# Side-chain replacements in a minibinder against an actinomycete sulfurtransferase

Target sulfurtransferase: MNQFDNSDDGAEGGERGSHAGGTPAALTVDQLLEESRSGLVRVHPSDLEREMAAGALVVDIRPVDQRDRDGEIPGAVVIDRNVLEWRLDPSSAHRLPIADDPARRIVVVCNEGYSSSLAAHTLQRLGLIRATDLIGGFQAWAALRNQSSE

Starting minibinder, 94 residues: SRELEEEERRVLEIIRRRLARNPEKLRRLLELLRRIKELAEKGRRMSAEERKEQQEYLDELVDVAREGIPNSKGPDYKRLIRYIARFINEKLRQ

The two are predicted to dock like this:
């Protein structure tokens, strides 16, 4: 297959992969992440235990190998990322019983605080108006615990 | 939209009925709802500081609503929360 295609139409550099506002061009993953985070008031790792004590549902979406290797957050509910929306959507037939209050504070935790931001944005679109995520994910939280355990 | 306006009327009726005997909570809940909606009108133009402010109003609204509409698994409470979510999400789409 010929890799040369003569599609150069003489315009300057053609890296127009996206537009502000985004309608005709796709977002990059960094732009998608920034957009998702713009609607969140994210939780600092030092505040996670306080959030749980105040009634927040902390949801660990890390896969089992990461949980086995690195441990879990005491009191967190484990939900696989692949089914997260169905388990937490109050209108879903697959909803967990604990997902019965659409106003419950939900803090999504992934490993480093990236995919959890996308997930939290999606949960807000499902009507979970107080859904958010943990800055820096499990790793940032665990690092603080190691510092304070001296 | 017409559906959102109908839902607003139903929610306001619920709030007034459920909090009829607690005028201080009634007044506060209505004020919080008004402030949340005012911020939501900015849609995607809402600043990070305004987002934080809206979150604080939402947090207080939930506390007041849970005290004034105590069955958080019941239809009145859920209708209020769903209305707020619909309002916010529709303004983000505009």
């Amino acid at each position: 297959m010929n890799q040369f295609d003569n599609s150069d139409d003489g315009a300057e550099g053609g890296e127009r992969g996206s537009h502000a506002g985004g309608t005709p061009a796709a977002l990059t993953v960094d732009q998608l992440l920034e957009e998702s985070r713009s609607g969140l008031v994210r939780v600092h790792p030092s505040d996670l235990e306080r959030e749980m004590a105040a009634g927040a549902l902390v949801v660990d979406i890390r896969p089992v190998d990461q949980r086995d290797r690195d441990g879990e957050i005491p009191g967190a509910v484990v939900i696989d990322r692949n089914v997260l929306e169905w388990r937490l959507d109050p209108s879903s037939a697959h909803r967990l019983p604990i997902a019965d209050d659409p106003a419950r504070r939900i803090v999504v935790v992934c490993n480093e605080g990236y995919s959890s931001s996308l997930a939290a944005h999606t949960l807000q679109r499902l009507g979970l108006i107080r859904a958010t995520d943990l800055i820096g994910g499990f790793q940032a939280w665990a690092a603080l615990r190691n510092q304070s355990s001296e | 939209s017409r559906e959102l306006e109908e839902e607003e009327r139903r929610v306001l009726e619920i709030i007034r009925r459920r909090l009829a005997r607690n005028p201080e909570k009634l007044r506060r809940l209505l004020e919080l709802l008004r402030r949340i909606k005012e911020l939501a009108e900015k849609g995607r133009r809402m600043s990070a500081e305004e987002r934080k402010e809206q979150q604080e109003y939402l947090d207080e609204l939930v506390d007041v609503a849970r005290e004034g509409i105590p069955n958080s698994k019941g239809p009145d409470y859920k209708r209020l929360i769903r209305y707020i979510a619909r309002f916010i999400n529709e303004k983000l789409r505009q």

The site lay mostly on target loops and took in S38 to V41, D100 to R105, and Q124 to R130. The binder met it with helix 3, helix 4 and the loop between them. All structures and binding outcomes described here came from a structure prediction model, and none was measured in an experiment. Each step was made on the working design, the best so far, and compared with it.

## Charged contacts along the helices and loop

The first step, D59Y, replaced a helix 3 aspartate that formed a salt bridge with target R130. It was predicted to impair binding severely. The tyrosine lay against R130 and hydrogen-bonded to target R105, which suggested that a neutral ring could not stand in for a negative charge beside these arginines.

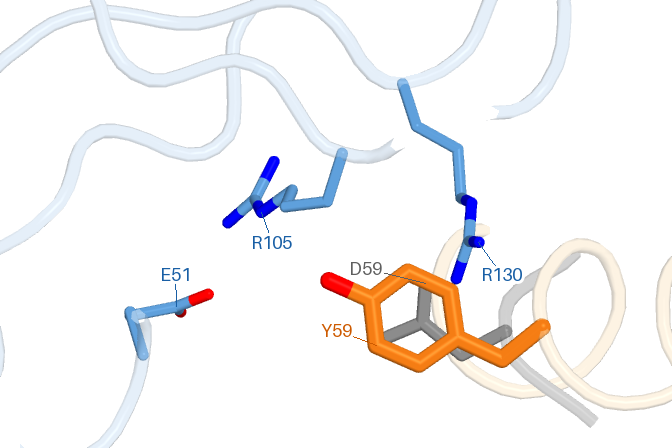
D59Y with target E51, R105 and R130, showing the old side chain in gray, the new one in orange and target residues in blue. Here and below, any dashes link polar atoms that lie close in one sampled model; only those that persist from model to model count as bonds in the text.

K52Q/A85E/R93L changed a lysine that grazed target V41, an alanine resting on target G127 and an arginine near target R125. Predicted binding was greatly impaired, and the starting sequence remained the working design. The binder could not be placed reliably, so no contacts were available to explain the loss.

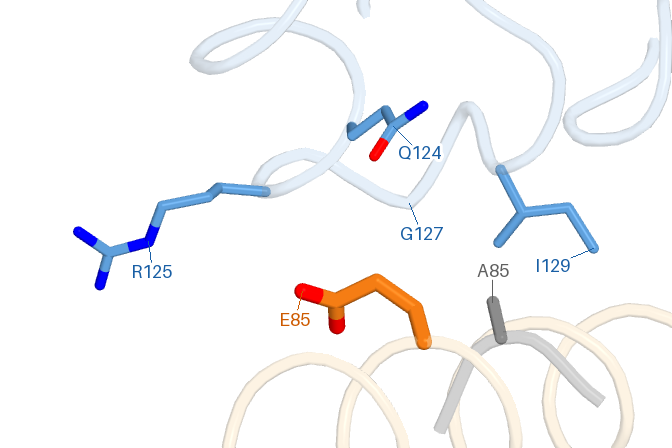
A85E with target Q124, R125, G127 and I129.

In the binder's loop, K73D reversed the charge of a lysine that lay against target D100 and formed a salt bridge with it. The replacement was predicted to improve binding and entered the working design. The aspartate had no persistent partner on the target, so the contacts did not explain the gain, although the original salt bridge appeared dispensable.

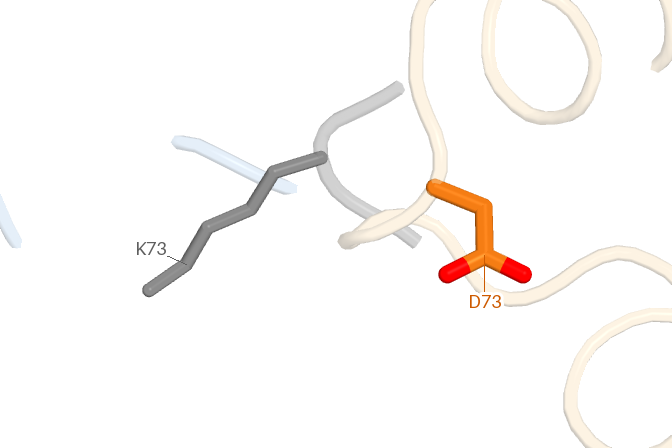
K73D, with the old binder overlaid on the new pose and no target residue near enough to draw.

## Helix 4 and its neighbours on helix 3

Y77A/A85E/R93H altered the tyrosine that touched and hydrogen-bonded to target D101, along with the residues facing target G127 and R125. The model predicted a large impairment of binding. The binder shifted, with A77 disengaged, E85 touching target V41 and pairing with target R105 and R130, and H93 reaching target H44 and D47. Binder R51 also lost its hold on target S38 and G39. The glutamate may have drawn helix 4 toward the arginines, but its effect was not isolated.

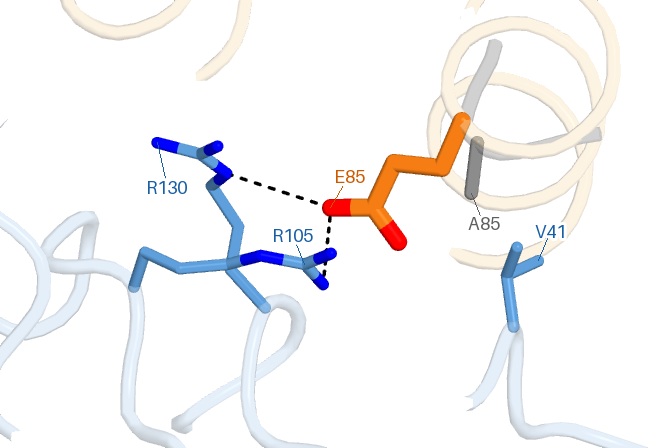
A85E with target V41, R105 and R130, the old binder overlaid on the new pose.

Before R66Q/I81L/R93N, binder R66 formed a salt bridge with target D101, I81 nestled against target P102, A103 and I129, and R93 lay near target R125. This step was predicted to impair binding strongly. Q66 only brushed D101, L81 no longer reached I129, and N93 had no lasting contact. Losing a charge pair and some nonpolar packing probably outweighed any relief of repulsion between binder and target arginines.

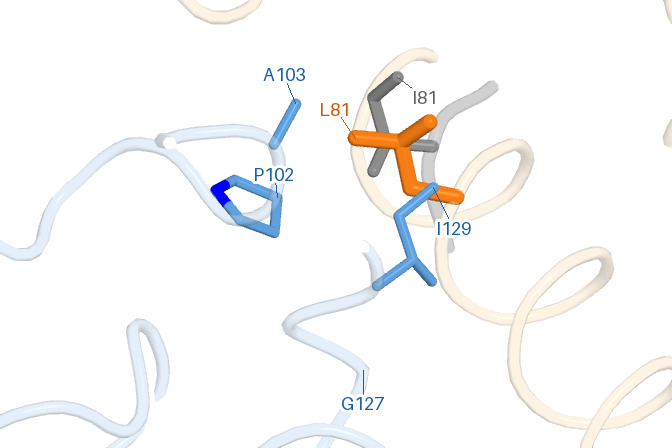
I81L with target P102, A103, G127 and I129.

R66D/K78A/I81T changed the same salt-bridging arginine and the same isoleucine, together with a lysine lying on target P102. A severe impairment of binding was predicted. D66 and A78 made no stable contact, while T81 kept only target A103 and I129. Helix 3 gained contacts, but binder Y77 and N89 lost hydrogen bonds to target D101 and Q124. The shorter side chains plausibly uncovered P102, and an aspartate would be a poor partner for the acidic D101.

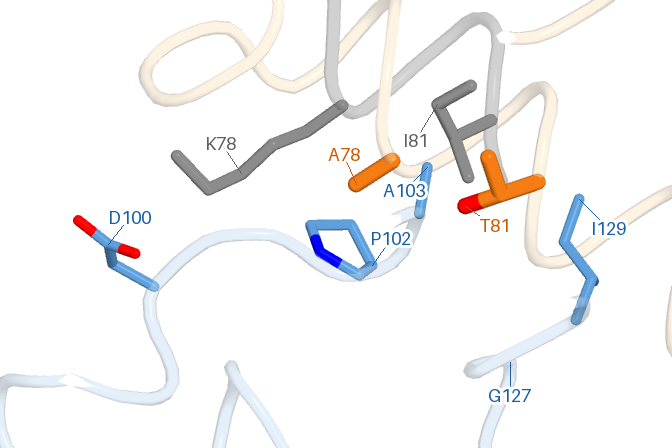
I81T and K78A with target D100, P102, A103, G127 and I129.

## The edge and centre of the helical face

R51D replaced a helix 3 arginine that hydrogen-bonded to the backbone of target S38 and lay across target G39 and V41. On its own, it was predicted to impair binding greatly. The aspartate retained only G39, and farther away binder Y77 stopped packing against target D101. Either the lost contacts or the new negative charge could have been responsible.

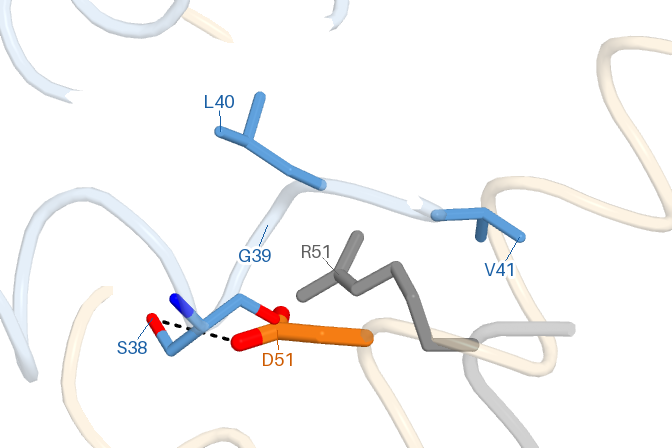
R51D with target S38, G39, L40 and V41.

K78I/I81F/K91Q involved the lysine on target P102, the isoleucine on target P102, A103 and I129, and a lysine with no regular partner. Binding was heavily impaired in the prediction. I78 still met P102, F81 touched only A103 and I129, and Q91 stayed free, while binder L58 and I84 gained contact with I129. These modest changes did not account for so large a loss.

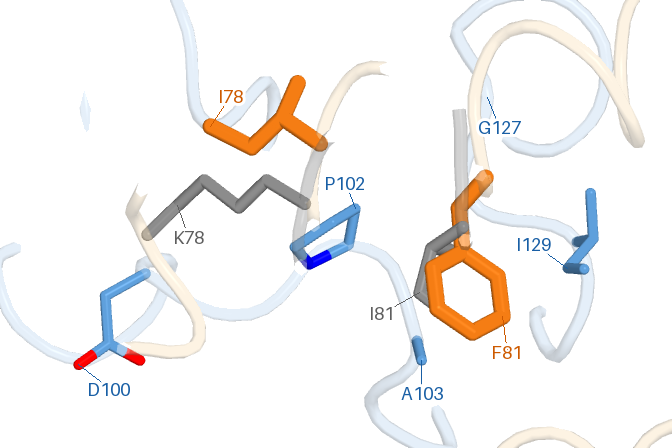
I81F and K78I with target D100, P102, A103, G127 and I129.

Q55F/D59T/N89P replaced a glutamine on target V41, the aspartate paired with target R130, and an asparagine hydrogen-bonded to the backbone of target Q124 and R125. The combination was predicted to impair binding sharply. In a shifted pose, F55 spread over target V41, R105 and R130, T59 hydrogen-bonded to R130, and P89 scarcely reached the target. Binder A85 also left target G127. Proline cannot donate hydrogen bonds and may have distorted helix 4, compounding the loss of the salt bridge.

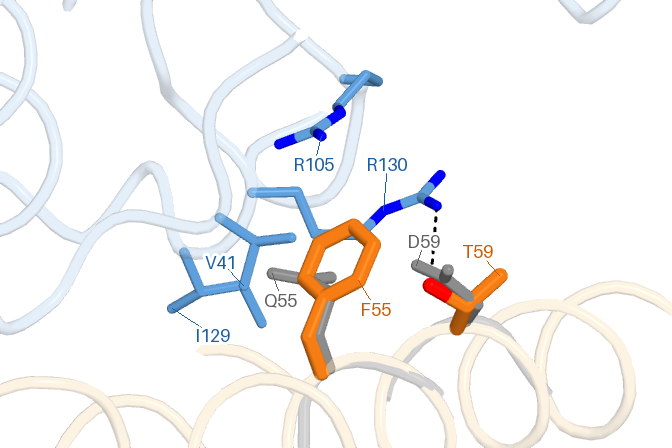
Q55F and D59T with target V41, R105, I129 and R130.

In V62I/Y77D/R82L, the outgoing valine touched target A103, the tyrosine bonded to target D101, and the arginine had no settled contact. Predicted binding was impaired by a wide margin. I62 kept A103 and L82 found target G127, but D77 disengaged. A likely contributor was the exchange of a hydrogen-bond donor for a carboxylate that D101 would repel.

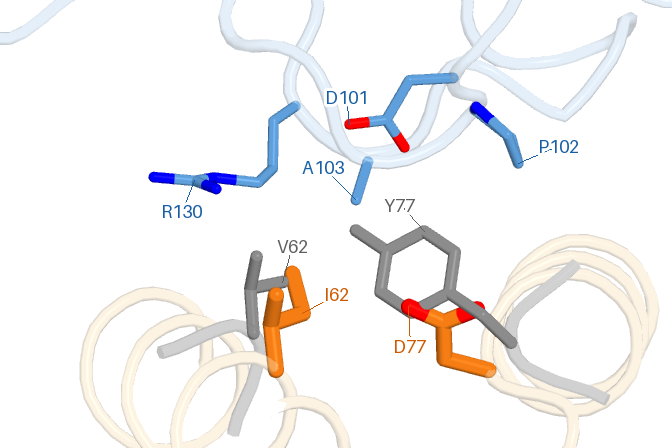
V62I and Y77D with target D101, P102, A103 and R130.

R51V put a small nonpolar residue in place of the arginine spanning target S38, G39 and V41. Predicted binding was essentially unchanged, and the working design still carried K73D alone. Valine touched only G39, just as aspartate had. The earlier penalty therefore seemed to come from the aspartate itself, perhaps its charge, more than from losing the arginine's contacts.

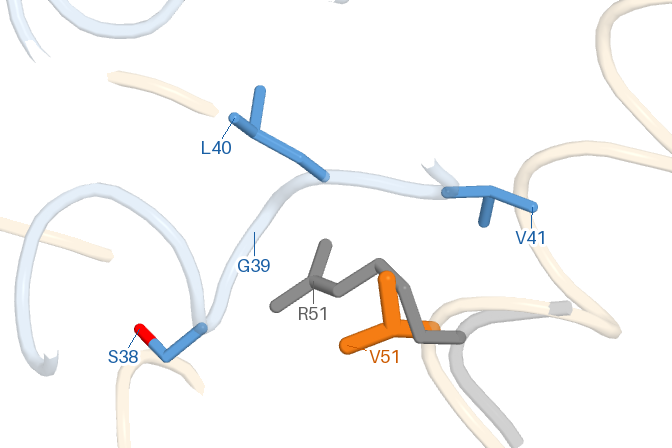
R51V with target S38, G39, L40 and V41.

## Opposite target D101

Y77Q exchanged the tyrosine that lay against and hydrogen-bonded to target D101 for a flexible polar residue. This single replacement was predicted to impair binding severely. Glutamine found no lasting partner, and although binder L58 gained target I129, binder N89 lost its hydrogen bonds to the target backbone. The ring may thus have helped to seat helix 4 as a whole.

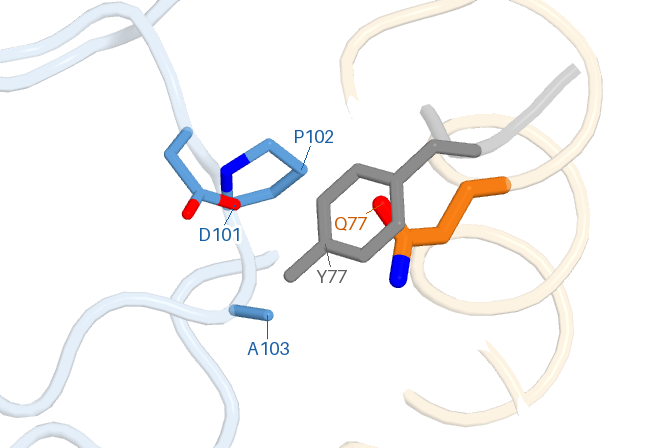
Y77Q with target D101, P102 and A103.

Y77F removed only the hydroxyl from the tyrosine facing target D101. It was predicted to impair binding, though less than glutamine had, and tyrosine was retained. The phenylalanine rested on target A103 instead of D101. The comparison suggested that both the ring's packing and the hydroxyl's hydrogen bond contributed.

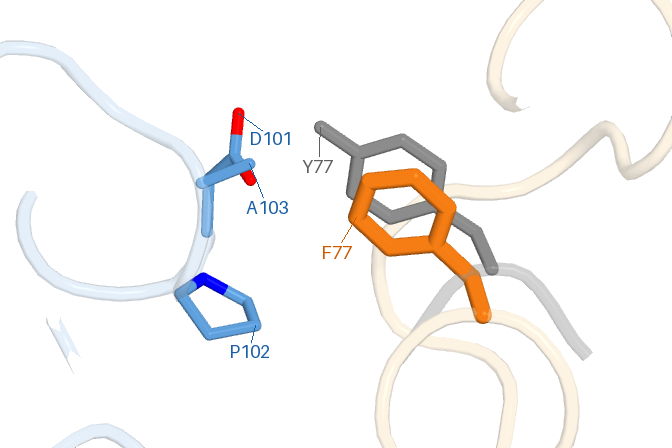
Y77F with target D101, P102 and A103.

## Across the helices and the connecting loop

Q55R/I81F/N89A changed the glutamine on target V41, the isoleucine on target P102, A103 and I129, and the asparagine bonded to the target backbone at Q124 and R125. The predicted result was a large impairment of binding. F81 preserved the isoleucine's partners, whereas A89 lost contact and R55, still on V41, came close to target R105. Charge repulsion and the missing hydrogen bonds were the likelier causes.

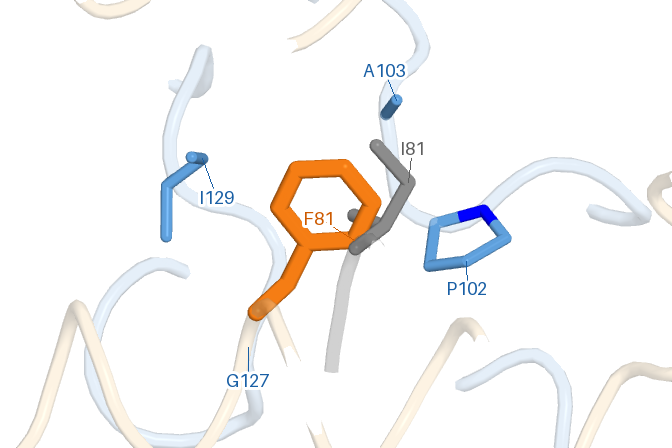
I81F with target P102, A103, G127 and I129.

D59E/R82F/R93Y lengthened the acid paired with target R130 and replaced two arginines, one unengaged and one near target R125. The model predicted about the same binding, and the step was not carried forward. E59 kept the salt bridge, F82 covered target P90, P102 and G127, and Y93 lay against target H121 and R125, hydrogen-bonding to the histidine. Binder N89 lost its hydrogen bond to R125, which may have offset some of the added contact.

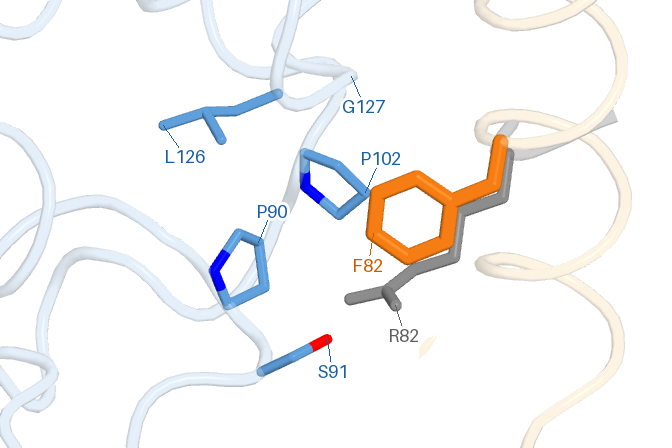
R82F with target P90, S91, P102, L126 and G127.

D59E/Y77R/K78R altered the partners of target R130, D101 and P102, respectively. Together these replacements were predicted to impair binding greatly. E59 bridged target R105 and R130, but R77 made no stable contact and R78 moved onto D101. Binder I81 also left P102. Since E59 had been tolerated in the preceding step, the loss of the tyrosine was the more plausible cause.

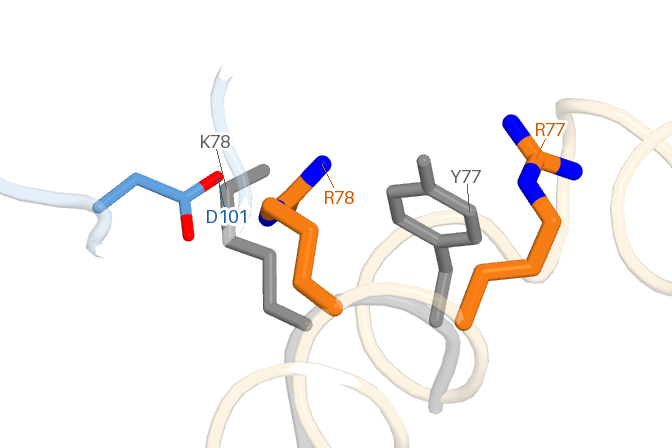
K78R and Y77R with target D101, the old binder overlaid on the new pose.

R51V/S72P/I81F replaced the arginine at target S38, G39 and V41, a loop serine without a consistent partner, and the isoleucine on target P102, A103 and I129. Binding was predicted to improve, and this became the working design. V51 touched G39, P72 lay on target D101, and F81 kept only A103. On helix 3, V62 left A103, but Q55 gained a hydrogen bond to the backbone of target I129, and L58 settled against target I129 and R130. Proline may have stiffened the loop in a useful shape. It was never tested alone, however, so the gain belonged to the combination.

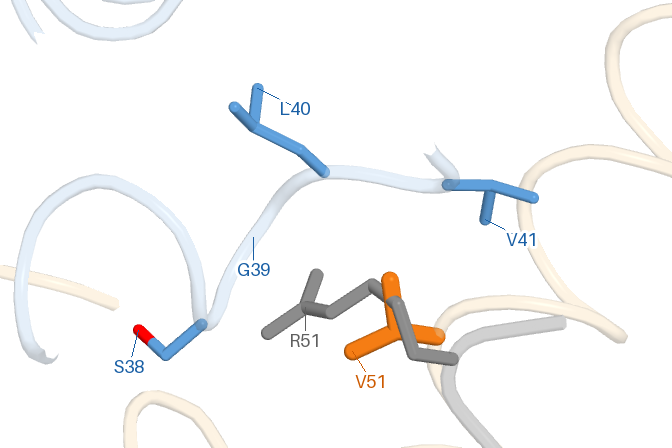
R51V with target S38, G39, L40 and V41.

## The interface as a whole

The best design overall carried R51V/S72P/K73D/I81F. It was predicted to bind better than the starting design, and its interface was modelled with confidence.

Final sequence: SRELEEEERRVLEIIRRRLARNPEKLRRLLELLRRIKELAEKGRRMSAEEVKEQQEYLDELVDVAREGIPNPDGPDYKRLFRYIARFINEKLRQ

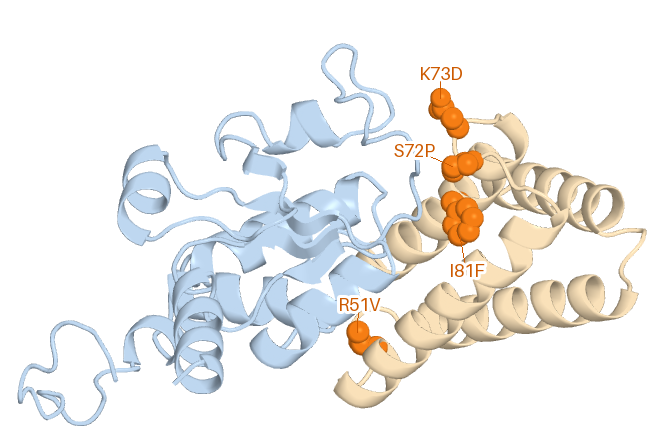
The final complex, with the target in pale blue, the binder in pale orange and the side chains that differ from the start as orange spheres.

The predictions most clearly favored tyrosine at binder position 77, where its ring covered target D101 to A103 and it hydrogen-bonded to D101. They also favored an acid at position 59 to pair with target R130. Less direct evidence, from combined replacements, supported a small residue at 85 over target G127 and asparagine at 89 for the backbone of target Q124 and R125. In the final model, the nonpolar binder residues L58, I84 and I88 gathered around target I129.

In the loop, the predictions preferred aspartate to lysine at 73, and in the final complex it formed a salt bridge with target R95. Proline at 72 and phenylalanine at 81 were favored only together with valine at 51, and other combinations containing F81 fared poorly. The predictions argued against aspartate at 51, tyrosine at 59 and every replacement tried at 77. More tentatively, they disfavored glutamate at 85, proline within helix 4, and a positive charge at 55 beside target R105.